# Nanobody design against an archaeal DUF6884 domain-containing protein

Target sequence: MITIKVALVTACGAKKENTPQPAGKLYKSSRIRHLYRRSKELGLPFYILSAKYGLVNADTVIEPYDKVMTPERAAELLPQVREVIKNFDLIIFYKGGARKEYRELIEKACKETGTRLISFGYGNMGDIRNLDKILEGALYGI

Starting nanobody, numbered sequentially along the chain: QVQLVESGGGLVQVGGSLRLSCVVSGSVPGIVFMGWYRQAPGKRREMVADIILGGLKDYAGSVKGRFTISRDNAKKTSYLQMNNVKPEDTGVYYCRLFNSRTYWGQGTQVTVSS

Folding the sequences together gives this model.
């Protein structure tokens, strides 16, 4: 049996708690909190693409911040994002709520590492509830 | 017990350079973020530079291109190289360490004079 290493990724949110939290709980975003819960239920590594921290594990305690993802910042983050991405065979990216700079960063990193990227979800919380089916569908073609 | 001791502060001329050092003593478990903050009189303490996961660096916009943060893990030391200093860089500079909780140094005064 070939084991496929998969990670779930989403972009950070604008509104944050006022104190340090695990990255999956830092953002006042129902999207991110729902994804975090589902990732735990499925045993799926979950990372948040942060304008300050790069690609950070959702369990890592980080601080609130006020940094915007600009094209310049995305370029600064790319090496760190590649280093995380290269450990996986498949990235499943929830794209709902993501500005183009986040999408382009993850797309570029996956292209450069040769990691497969599948995007899903755009403003639709139902896809999060069906994450197990999204994952199964992604793995079907492997 | 964890202690952070800053050194290297003092008087520097506009356009000049200064290097701050922060030595960490004691045992600090886990992932460690190191940084420099500063506080001018009557103002809030603000981030100047951080070293975070994977060696990523983050700088305040006002110092980007002029200041450089670095660390020497063997010496448990963080450095802030301040180049082309400006009057607005005047303040007390604090070394900071974060590993789920925050540790601060006592601060070192930097005064930029014309």

All structures and binding outcomes here were predicted by computation, and none was measured.

## CDR2 and the target's K52, K67 and R73

The first design carried the swap K57Y in the binder's CDR2, where K57 made a backbone hydrogen bond to target R73. Predicted binding was essentially unchanged, so the starting sequence remained the reference, the best design so far. Y57 kept the same bond, presumably because a main-chain contact does not require lysine's side chain.

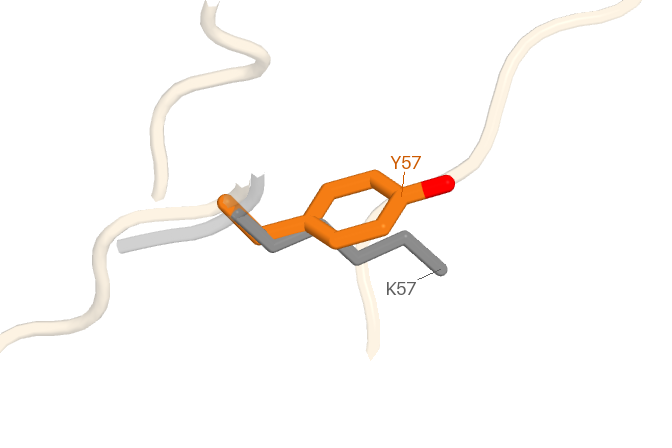
The K57Y swap, with the old side chain in gray and the new one in orange; target residues, blue in the close-ups, are too distant to be drawn here. The close-ups each come from a single predicted structure, whose polar contacts are dashed; the text follows the consensus of the predictions, so the two can differ.

D58E lengthened a binder residue that formed salt bridges with target K52 and K67 and also rested against K67. Predicted affinity fell, and the swap was dropped. The variant could not be placed reliably on the target. Glutamate keeps the charge but adds a methylene group, which may have put the carboxylate out of register with the lysines.

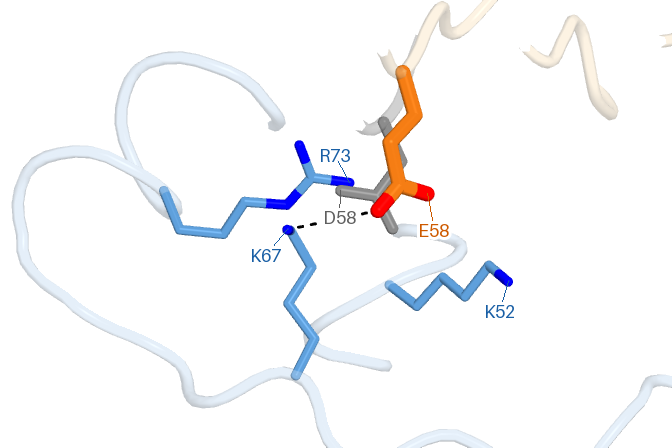
D58E with target K52, K67 and R73.

Binder I52 lay against target K52 and Y53, and the next design made the swap I52R. Predicted binding was weaker than in the reference. No dependable arrangement of the complex emerged, but arginine probably fitted poorly, being longer than isoleucine and positively charged beside a target lysine.

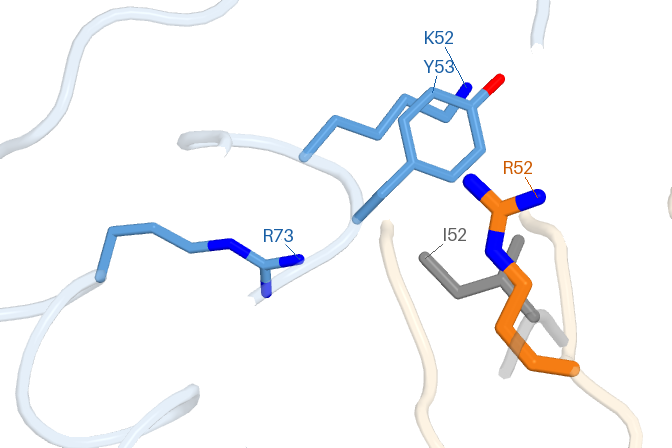
I52R laid onto the reference pose, with target K52, Y53 and R73.

## CDR3 and the surface around target V61

F98I replaced a binder ring that sat against target P20, V61 and E63. This design had lower predicted affinity, and F98 stayed. Its position on the target was uncertain. Isoleucine is also hydrophobic, so the likely loss was the broad, flat face of phenylalanine.

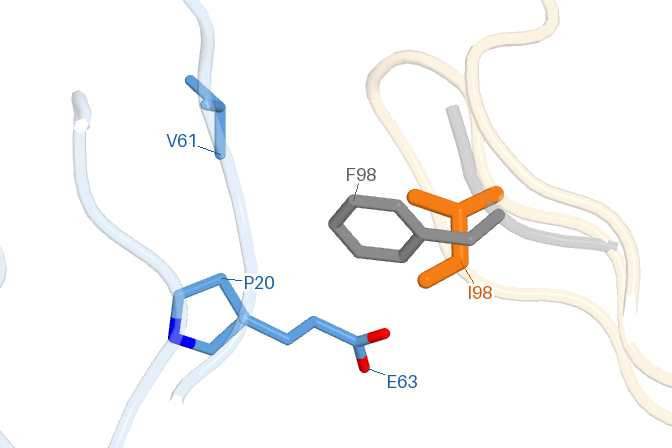
F98I laid onto the reference pose, with target P20, V61 and E63.

Nearby, S100R changed a binder serine that only grazed target V61. Predicted affinity rose sharply, and this design became the reference. R100 lay against V61, while binder V32 in CDR1 gained contact with target Y53. No salt bridge appeared for the arginine, so the benefit may have come from its long hydrocarbon stem covering the valine, along with a small settling of the interface.

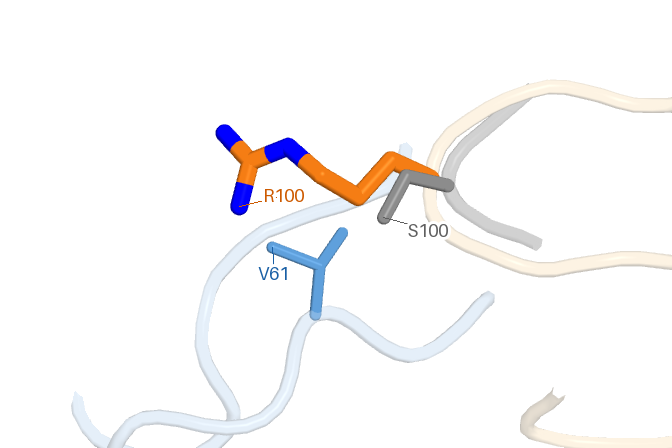
S100R with target V61.

## CDR1, CDR2 and the region around target Y53

With R100 in place, K57L revisited the binder residue whose backbone bonded to target R73. Predicted binding was much weaker, and lysine was retained. The complex had no trustworthy pose. The contacts do not explain why leucine was costly where tyrosine had been tolerated, although the two were tested in different references.

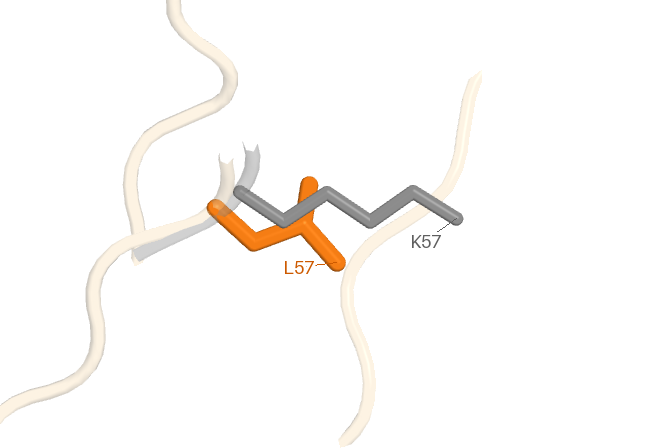
K57L, with no target residue near enough to be drawn.

G54S added a side chain to a binder glycine at the fringe of target Q80. The result was a fall in predicted affinity, so the reference stood. S54 brushed Q80 just as lightly, leaving no explanation in the contacts. Glycine may allow a loop conformation that serine adopts less easily.

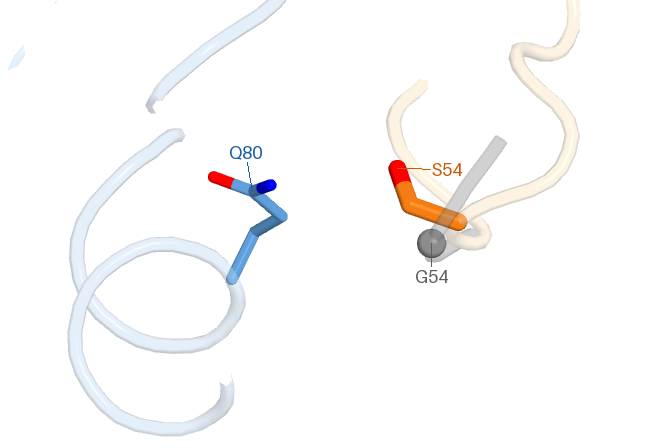
G54S with target Q80.

F33G removed a side chain from the binder's CDR1. F33 had touched target Y53 in the starting design, but in the current reference it leaned on target E63. Predicted binding weakened, and the swap was set aside. G33 made no consistent contact with the target, suggesting that some bulk was useful here.

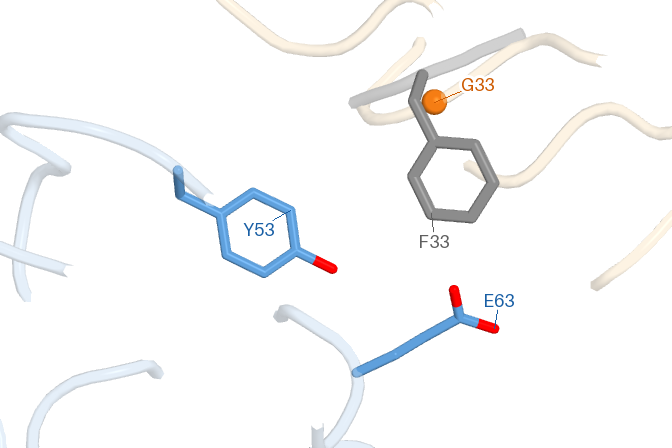
F33G with target Y53 and E63.

Binder L56 nestled among target Y53, L77 and Q80, and L56Y put a phenolic ring in its place. Predicted affinity was far lower than in the reference. The variant found no well-defined placement. A plausible reading is that the site suited a compact aliphatic group and lacked room for tyrosine.

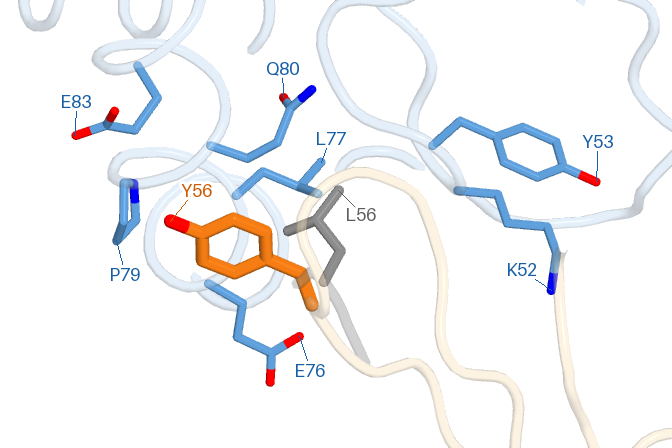
L56Y with nearby target residues, including Y53, L77 and Q80.

F33L returned to the binder phenylalanine beside target E63. Predicted binding was stronger, making the design with L33 and R100 the new reference. L33 made only glancing contact with target K52, Y53 and E63, so extra packing hardly explained the gain. Taken with F33G, the result suggested that a medium-sized side chain filled the space while letting neighboring residues settle more comfortably.

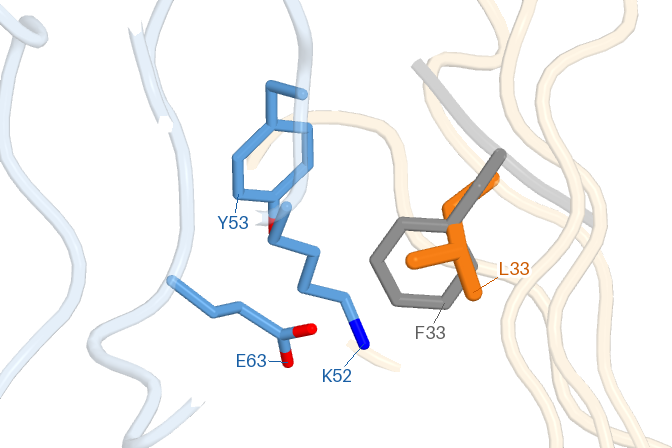
F33L with target K52, Y53 and E63.

I52F enlarged the binder residue lying against target K52 and Y53. Predicted affinity fell steeply, and I52 was kept. The ring still met both target residues, but binder L56 lost contact with Y53 and Q80. As arginine had also been unfavorable, this position seemed to have little room for larger side chains, with phenylalanine apparently disturbing its neighbor.

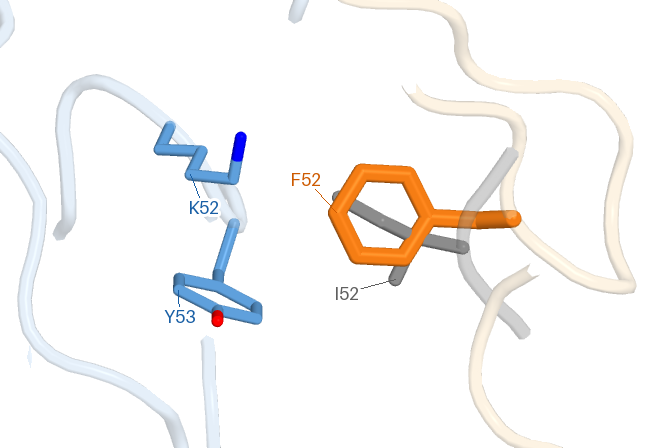
I52F with target K52 and Y53.

L56T placed a smaller, partly polar residue at the binder position touching target Y53, L77 and Q80. Against the reference, predicted binding was weaker. T56 touched target E76 and L77 but no longer Y53 or Q80. Binder I52 also lost target K52, and the binder's framework residue K64 lost its salt bridges to target E72 and E76. Threonine was probably too short and polar to hold this part of the interface in place.

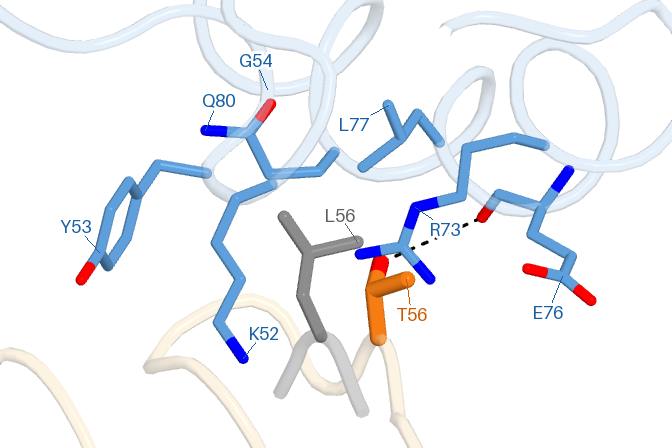
L56T with nearby target residues, including Y53, E76, L77 and Q80.

## CDR3 and target residues 60 to 63

In the reference, binder F98 spread across target P20, V61, I62 and E63, and the next swap was F98L. Predicted affinity dropped a long way, so it was not carried forward. The nanobody shifted on the target, leaving L98 against T60.

In that pose, binder L33 pressed against target Y53, binder Y37 hydrogen-bonded to target E63, and binder I52 reached target Q80. However, I52 lost target K52, and binder L56 lost target Y53 and Q80. New contacts therefore did not guarantee stronger predicted binding. Together, F98I and F98L suggested that the aromatic ring helped fix the whole binder's orientation.

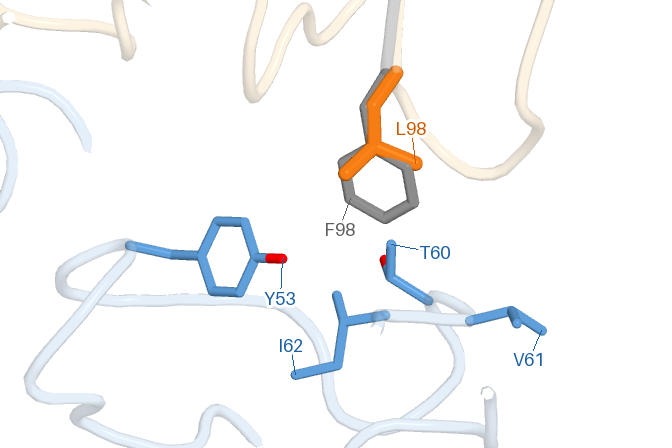
F98L, with the old binder laid onto the new pose, beside target Y53, T60, V61 and I62.

## Binder position 56 and the target's Y53, L77 and Q80

L56N exchanged the leucine touching target Y53, L77 and Q80 for an amide of similar size. Predicted binding became much weaker, and the reference was unchanged. N56 hydrogen-bonded to the backbone of target E76 and still touched L77. Elsewhere, binder I52 lost target K52, binder K57 lost its bond to target R73, and binder K64 lost its salt bridge to target E72. The new hydrogen bond apparently could not make up for the lost nonpolar fit.

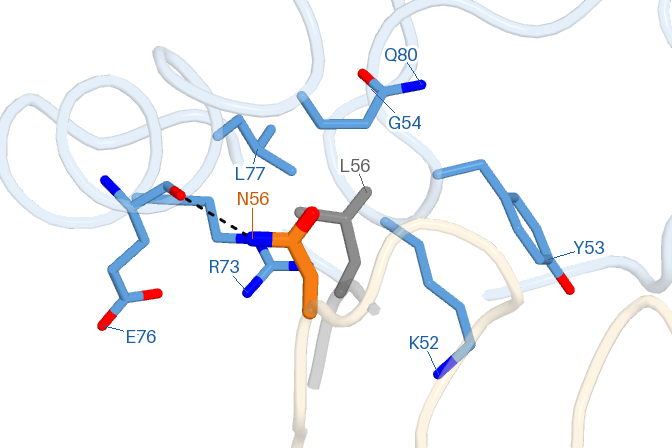
L56N with nearby target residues, including R73, E76 and L77.

L56F offered the same target residues, Y53, L77 and Q80, a larger hydrophobic group in place of leucine. Here predicted affinity was far lower, and leucine stayed. As with tyrosine, the binder's placement was unresolved. Since phenylalanine has no hydroxyl, the shared problem was probably the ring's size or shape.

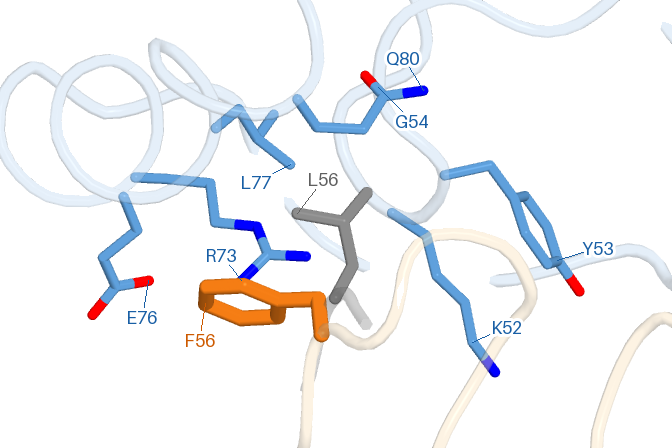
L56F with nearby target residues, including Y53, L77 and Q80.

L56I kept the size of the side chain among target Y53, L77 and Q80 but moved its branch closer to the backbone. Predicted affinity rose, and this design became the reference. I56 touched the same target residues as leucine, so the contacts alone did not explain the gain. Isoleucine may have fitted more snugly or steadied the loop, while retaining the nonpolar bulk that threonine lacked.

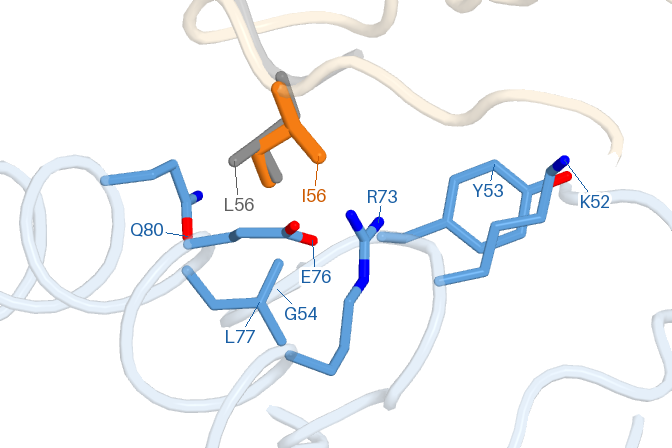
L56I with nearby target residues, including Y53, L77 and Q80.

## The whole interface

The best design combined F33L, L56I and S100R. It had a confidently modelled interface and much stronger predicted binding than the starting nanobody.

Final sequence: QVQLVESGGGLVQVGGSLRLSCVVSGSVPGIVLMGWYRQAPGKRREMVADIILGGIKDYAGSVKGRFTISRDNAKKTSYLQMNNVKPEDTGVYYCRLFNRRTYWGQGTQVTVSS

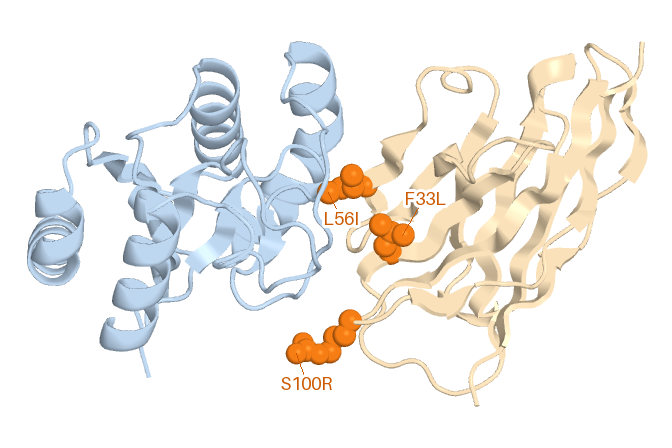
The final complex, with the target in pale blue, the binder in pale orange and the side chains that differ from the start as orange spheres.

The predictions favored compact aliphatic side chains around target Y53: isoleucine at binder 52, isoleucine at 56 reaching toward target L77 and Q80, and leucine at 33, with binder V32 also touching Y53. On the surface around target V61, they favored a phenylalanine ring at binder 98 and a long arginine at 100.

Polar contacts completed the modelled interface. Binder D58 paired with target K52 and K67, where the shorter aspartate was preferred, and the backbone of binder K57 bonded to target R73. Binder D50 paired with target K52, binder K64 with target E72 and E76, and binder R96 with target E63, although these binder positions were never varied.

In the binder, the predictions argued against larger residues at 52, rings or polar groups at 56, aliphatic replacements at 98, glycine at 33, serine at 54, leucine at 57 and glutamate at 58. Overall, they favored a close match in side-chain size and shape, since conserving charge or hydrophobicity alone was often not enough.